Q: The target is a phage tail terminator family protein from Paenibacillus.

Target sequence: MVVINDVKDSVVSTIATTFPTIEVYDERMEQGFNEPCFFVLMFPVAHTKQRDRRYIRSHSFDIHYFNNDNYTACHDMAEQLYSLMDLITMDGKLIRGEAMTHEIVDGVLHFNVRYDFHVLRERAPGDKMQNLYQEGRLK

Starting minibinder: SRRKFLRKFIRAFLYRLKKYEAELKEQGYSDEEIFRIASKPFNRFMRFIGEEGQEVYLEMLRE

Predicted starting complex, target first:
């Protein structure tokens, strides 16, 4: 059984190993200011059923690439990521990336890939962050 | 500067989150369900950017 952080660690490790001079962040790491850099996000896919905690789930991983608003660099990076993320290694096994897409928005590359895996459900934290989210939606 | 980068960081995240909300709506989720689902990655991101980042986010809302 695979936990979500193991898959995220594999995604981060794959990128970091391939681009050793480019910082890779996720929400568990100290923030940096050095472009170029990657930021790795995970979004749960909506088809998760609430039958029990041992369900096969697909998760969308977003790889944001920041390189000083350089669109040419973003295009070149997108091509590399399509090749790189198609098949990655986790715990000695190969996992295929699904539904890969990209978009360049305001000089930032957004690359999306999905991986299927088993997860344990986690709870969201408290009310303060929920208020911030509500305020953002009203704008 | 740190604040300029934080603004870019937040803009990229909010763009993707809005797209995620639209994807959930297309799949038939109600507005209440979408709020509940999307708040999780939002809260994780807000914790990541910390107090300074959250302050920058609030400034962006006033614009």
């Amino acid at each position: 059984m695979v936990v979500i952080n193991d898959v995220k660690d594999s995604v981060v490790s794959t990128i970091a190993t391939t681009f050793p001079t480019i910082e890779v962040y996720d929400e568990r790491m100290e923030q940096g200011f050095n472009e170029p850099c990657f930021f790795v996000l995970m979004f749960p896919v909506a088809h998760t059923k609430q039958r029990d905690r041992r369900y096969i789930r697909s998760h969308s991983f977003d790889i944001h690439y920041f390189n000083n608003d350089n669109y040419t660099a973003c295009h070149d990076m997108a091509e590399q990521l399509y090749s790189l993320m198609d098949l990655i290694t986790m715990d000695g096994k190969l996992i295929r990336g699904e539904a890969m897409t990209h978009e360049i928005v305001d000089g930032v590359l957004h690359f999306n890939v999905r991986y299927d895996f088993h997860v344990l459900r986690e709870r969201a934290p408290g009310d303060k962050m929920q208020n911030l989210y509500q305020e953002g939606r009203l704008k | 500067s740190r604040r300029k980068f934080l603004r870019k960081f937040i803009r990229a995240f909010l763009y993707r989150l809005k797209k995620y909300e639209a994807e959930l709506k297309e799949q038939g989720y109600s507005d209440e369900e979408i709020f509940r689902i999307a708040s999780k990655p939002f809260n994780r991101f807000m914790r990541f950017i910390g107090e300074e980042g959250q302050e920058v986010y609030l400034e962006m809302l006033r614009e």

A: Every structure and outcome here comes from a computer prediction of the interface, not from measurement.

Q: What is the expected affinity change for the binder's F5G+A38W variant?

A: A decrease. Binder Phe5 rests against target Phe33, Glu35, Cys37 and Phe66, whereas glycine, with no side chain, only grazes Phe33. Binder Trp38 loses alanine's contact with target Tyr133, and the pose shifts. Either loss could matter, and the starting design remains the current lead.

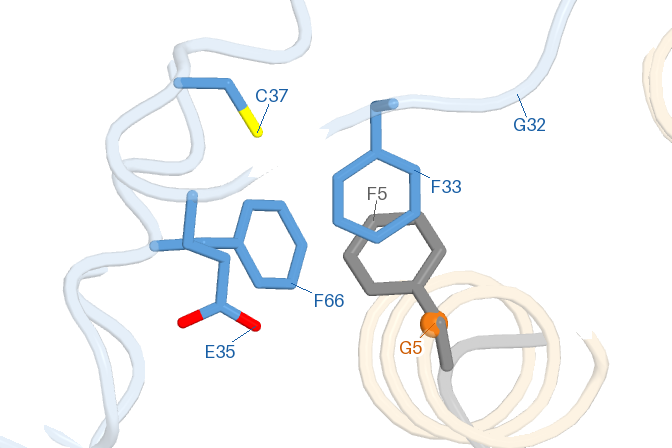
F5G beside target Phe33, Glu35, Cys37 and Phe66, with the old side chain gray, the new one orange and target residues blue. Here and below, any dashes link polar atoms that lie close in one sampled model; only those that persist from model to model count as bonds in the text.

Q: What does F5L+E23F do to the predicted strength of the complex?

A: Strengthens it. Binder Leu5 lies against target Phe33, Asn34 and Glu35, while binder Leu6 and Phe9 also reach that Phe33. Binder Glu23 has no steady partner, but phenylalanine there meets target Val45. Hydrophobic contact at either site may help. This becomes the current lead.

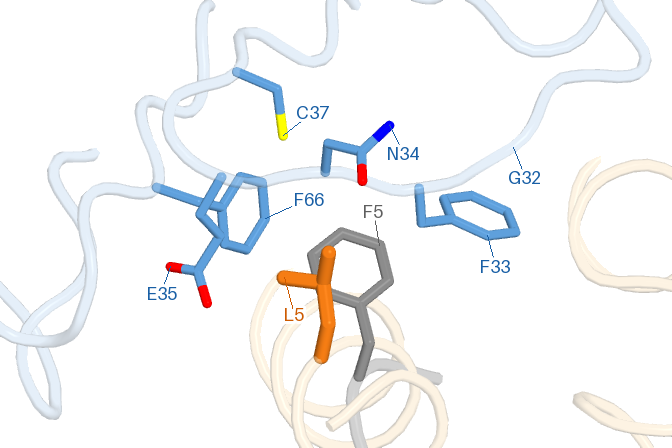
F5L near target Phe33, Asn34, Glu35 and Phe66.

Q: Is L5N+P41R predicted to be a stronger binder?

A: No, a much weaker one. Polar Asn5 in the binder only skims target Phe33 and Glu35, where leucine sits snugly. Binder Arg41 keeps proline's contact with target Phe43, adding a salt bridge to Glu27 and a hydrogen bond to the Met42 backbone. The lost leucine seems the likelier cause. Neither change is kept.

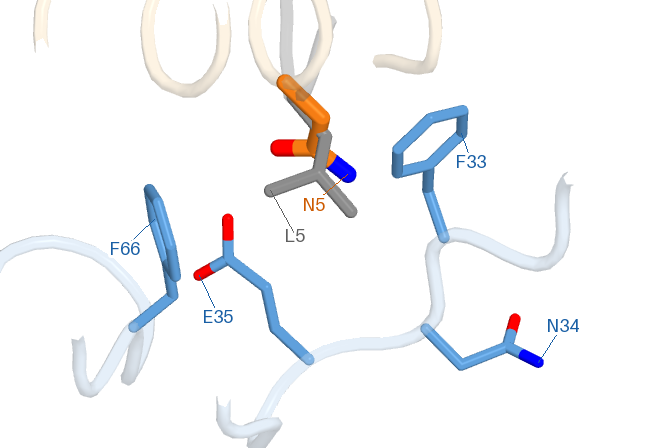
L5N with target Phe33, Asn34, Glu35 and Phe66.

Q: How is affinity expected to change with F9M+A38L?

A: It rises. Flexible Met9 in the binder retains the target's aromatic Phe33, Phe39 and Phe66, giving up Cys37. The pose shifts, bringing binder Lys8, Tyr15 and Arg16 against target Val108, His110 and Leu41, respectively. Binder position 38 has no steady contact before or after, so its role is unclear. Both changes enter the current lead.

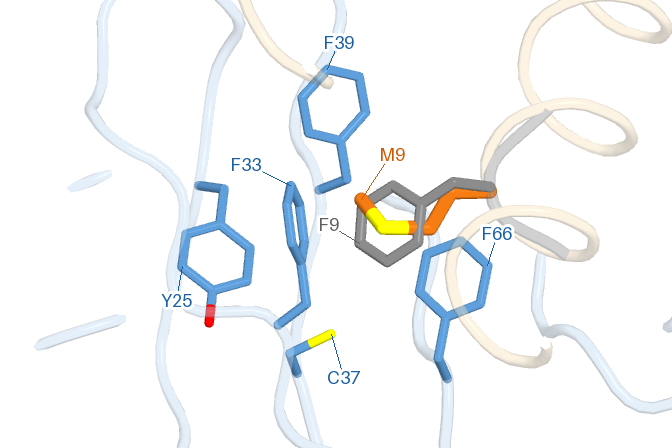
F9M among target Phe33, Cys37, Phe39 and Phe66.

Q: What does K8R+Y15E do to the modelled strength of the complex?

A: Weakens it greatly, and the binder cannot be placed reliably. In the current lead, Lys8 forms salt bridges with target Glu35 and Asp69, and binder Tyr15 hydrogen-bonds to target Glu103. Glutamate might repel Glu103, or bulkier arginine might fit poorly despite keeping the charge.

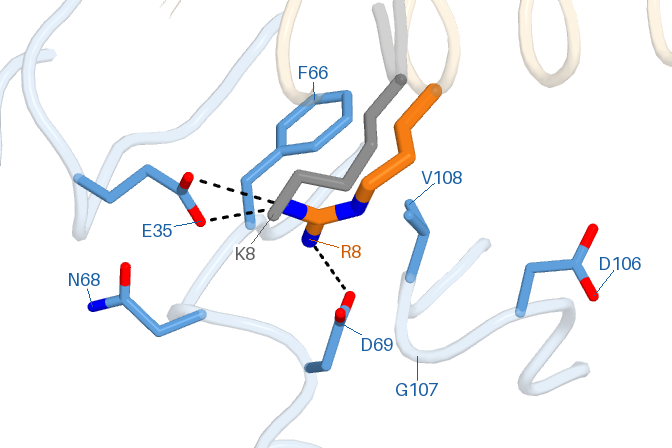
K8R near target Glu35, Phe66, Asp69 and Val108.

Q: Is L5N+F48N expected to bind more tightly?

A: No, far less tightly. Binder Phe48 spans target Tyr25, Asp26, Glu27, Phe33 and Phe39, while asparagine keeps only Glu27. Binder Asn5 hydrogen-bonds to the backbone of target Phe33 but loses Asn34, Glu35 and Phe66, and the pose shifts. Small polar side chains probably cover this aromatic surface poorly.

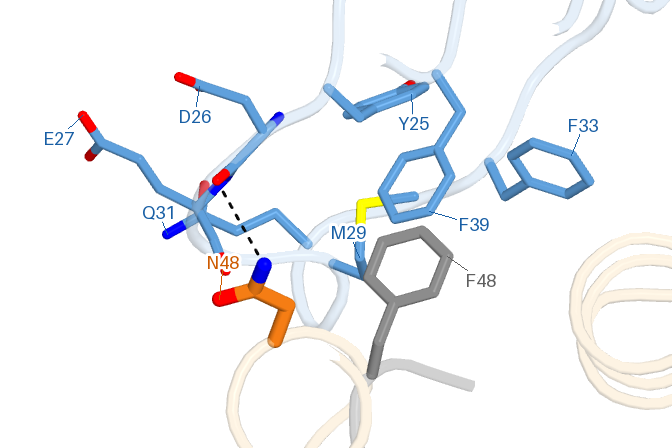
F48N beside target Tyr25, Glu27, Phe33 and Phe39.

Q: What affinity change is predicted for L5F+Y15S?

A: A large decrease. Binder Tyr15 touches target Glu103, Val105 and His110, and the short serine holds none of them. Binder Phe5 recovers its starting contacts, which makes the missing tyrosine ring and hydrogen bond the main suspects, though the two changes are not separated.

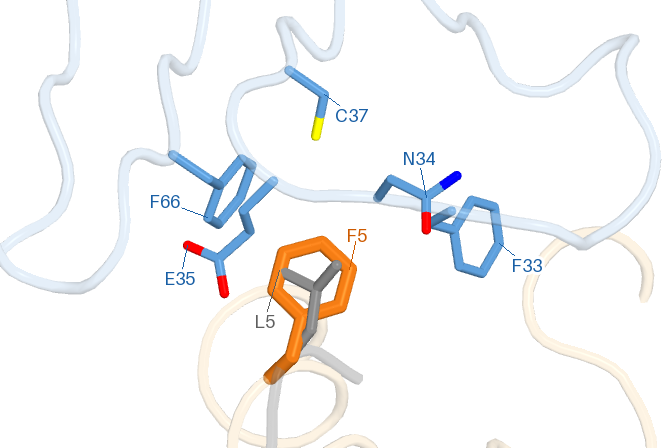
L5F with target Phe33, Glu35, Cys37 and Phe66.

Q: How does R2V+P41R affect the computed strength of the complex?

A: It strengthens it. Replacing binder Pro41 with arginine again adds a salt bridge to target Glu27 and a hydrogen bond to the Met42 backbone. Binder position 2 only brushes the target with either residue. Arginine plausibly supplies the gain, which also points to L5N as the trouble in L5N+P41R. This design is now the current lead.

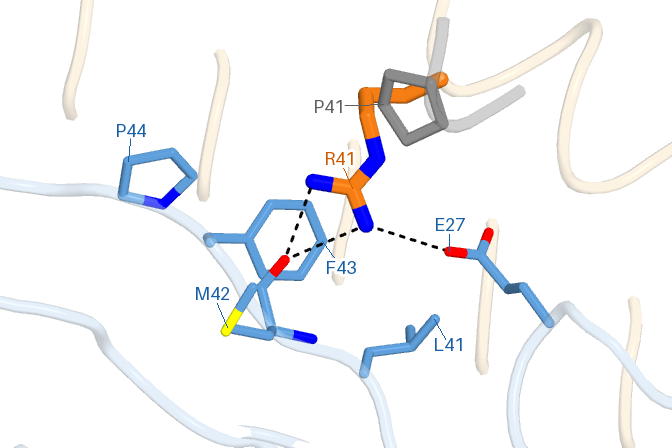
P41R near target Glu27, Met42 and Phe43.

Q: Is L6M+Y20L a stronger binder in the predictions?

A: No, it is far weaker. Binder Met6 touches target Phe33, as leucine does. Binder Leu20 stays on target Phe43 but lacks tyrosine's hydrogen bond to the Pro44 backbone. Nearby, binder Arg16 leaves target Leu41 and Phe43 for Glu103 and His110, and binder Lys19 loses its salt bridge to that glutamate. This rearrangement may contribute.

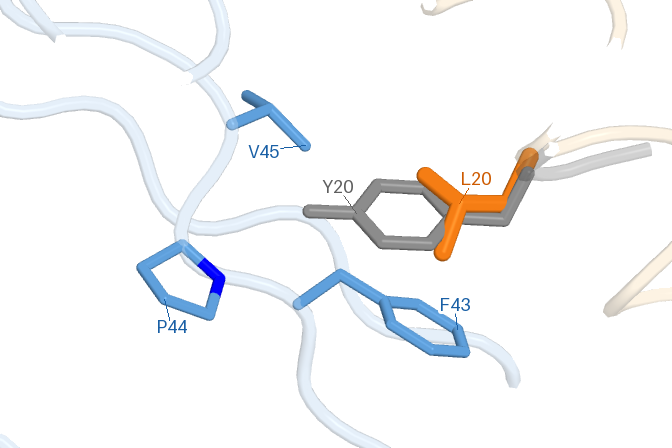
Y20L beside target Phe43, Pro44 and Val45.

Q: What is the expected affinity change for K8A+F45L?

A: A steep drop, with no dependable structure for the complex. Alanine cannot make binder Lys8's salt bridges to target Glu35 and Asp69, and leucine removes the ring that binder Phe45 sets against target Phe39. Either could be responsible.

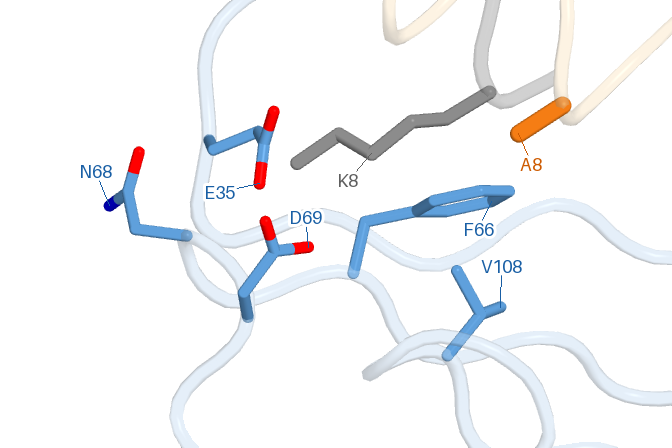
K8A with target Glu35, Phe66, Asp69 and Val108.

Q: What does M9I+F13L do to predicted binding strength?

A: Weakens it. Binder position 9 still meets target Phe33, Phe39 and Phe66, and binder position 13 still meets target Leu41. Elsewhere, binder Lys8 loses target Val108 while binder Leu17 gains target Phe43. These contacts don't clearly explain the decline.

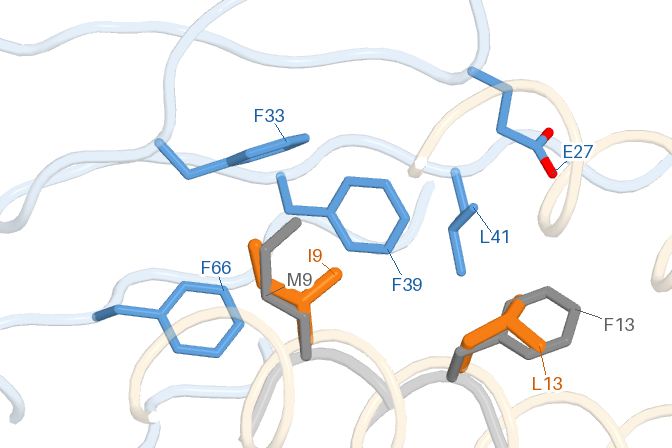
M9I+F13L among target Phe33, Phe39, Leu41 and Phe66.

Q: Is R16N+F48Y predicted to bind more strongly?

A: No, more weakly. Binder Asn16 hydrogen-bonds to target Asp62 and His64 but gives up arginine's salt bridge to Asp62, and binder Lys19 loses its bridge to target Glu103. Binder Tyr48 loses phenylalanine's contacts with target Tyr25 and Met29, perhaps because the added hydroxyl fits poorly.

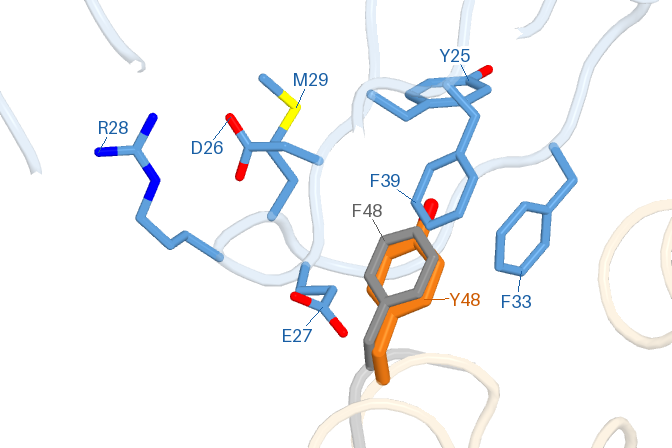
F48Y near target Tyr25, Glu27, Met29, Phe33 and Phe39.

Q: How is affinity expected to respond to R44Y+F45N?

A: It falls sharply, and the binder's placement is uncertain. In the current lead, Arg44 pairs with target Glu27, and binder Phe45 leans on target Phe39. The design removes both a complementary charge and a hydrophobic ring, so their shares are unknown.

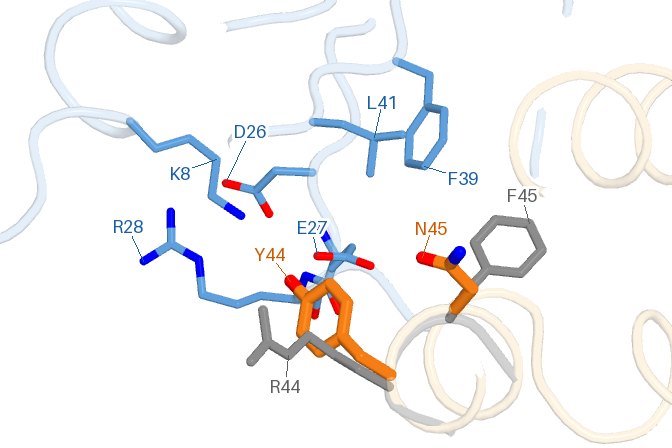
R44Y+F45N laid onto the current lead's pose, near target Glu27, Phe39 and Leu41.

Q: What does R44A+F48Y do to the modelled strength of the complex?

A: Weakens it severely, again leaving no trustworthy pose. Alanine cannot reproduce binder Arg44's salt bridge to target Glu27, and binder Tyr48 adds a hydroxyl at a largely aromatic site. Both designs lacking Arg44 fare badly, suggesting that its charge matters, but neither isolates it.

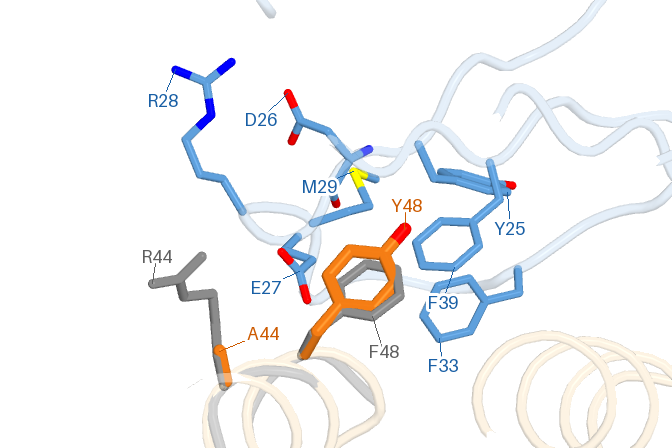
R44A+F48Y laid onto the current lead's pose, near target Tyr25, Glu27, Phe33 and Phe39.

Q: Is F13I+R41L expected to be a stronger binder?

A: No, a far weaker one. Binder Leu41 keeps target Phe43 but loses arginine's polar links to Glu27 and the Met42 backbone, and binder Arg44 loses its salt bridge too. Binder Ile13 still touches target Leu41. Leaving target Glu27 without these partners is a plausible cause, although isoleucine's shape could contribute.

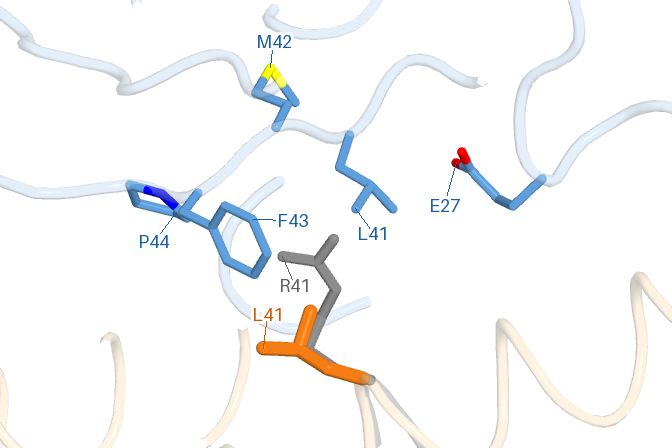
R41L beside target Glu27, Met42 and Phe43.

Q: What is the predicted affinity change for R16F+Y20L?

A: An increase, making this the current lead. Binder Phe16 gives up arginine's polar bonds to target Ser60 and Asp62 but still covers Leu41, Phe43 and Asp62. Binder Lys19 switches its salt bridge from target Glu103 to Asp62, and binder Leu20 rests on target Phe43 and Pro44 without tyrosine's hydrogen bond. Given the poor showing of L6M+Y20L, context seems to matter: leucine may suit this hydrophobic patch better beside phenylalanine than beside arginine.

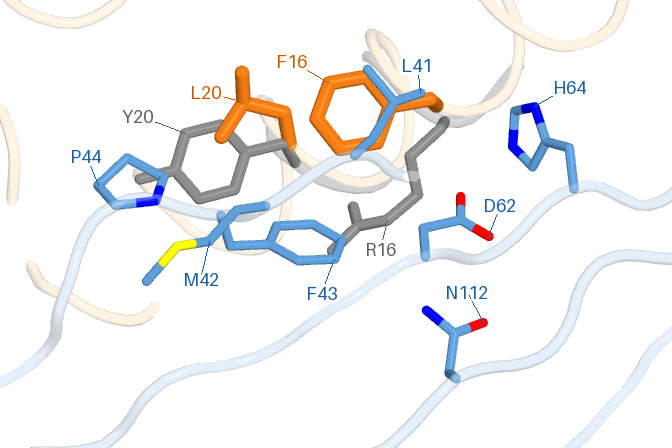
R16F+Y20L with target Leu41, Phe43, Pro44 and Asp62.

Q: Which design is best overall?

A: That one, which is predicted to bind far better than the start and has a confidently modelled interface. It carries R2V+F5L+F9M+R16F+Y20L+E23F+A38L+P41R.

Final sequence: SVRKLLRKMIRAFLYFLKKLEAFLKEQGYSDEEIFRILSKRFNRFMRFIGEEGQEVYLEMLRE

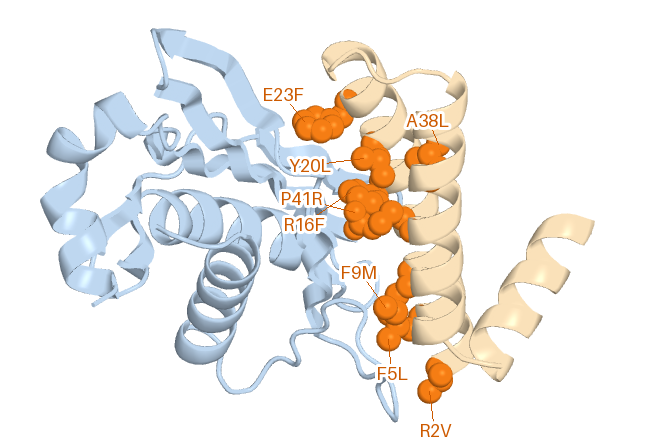
The whole final complex, with the target pale blue, the binder pale orange and side chains that differ from the start as orange spheres.

Q: What does this target want from a binder?

A: The predictions favor hydrophobic cover flanked by positive charges. Binder Leu5, Leu6 and Met9 on the first helix, with Phe45 and Phe48 on the second, cover the target's Phe33, Phe39 and Phe66. Binder Phe13, Phe16, Leu20 and Phe23 extend that nonpolar surface over target Leu41, Phe43 and Pro44.

Around it, the favored pairings are binder Lys8 with target Glu35 and Asp69, binder Lys19 with target Asp62, and binder Arg41 and Arg44 with target Glu27. Binder Tyr15 offers a ring and a hydrogen bond to target Glu103.

The predictions disfavor glycine or asparagine at binder position 5, smaller or more polar replacements for its Phe13, Phe45 and Phe48, losing Tyr15, and removing the charge at 8, 41 or 44. Because the changes come in pairs, each single-position preference remains an inference.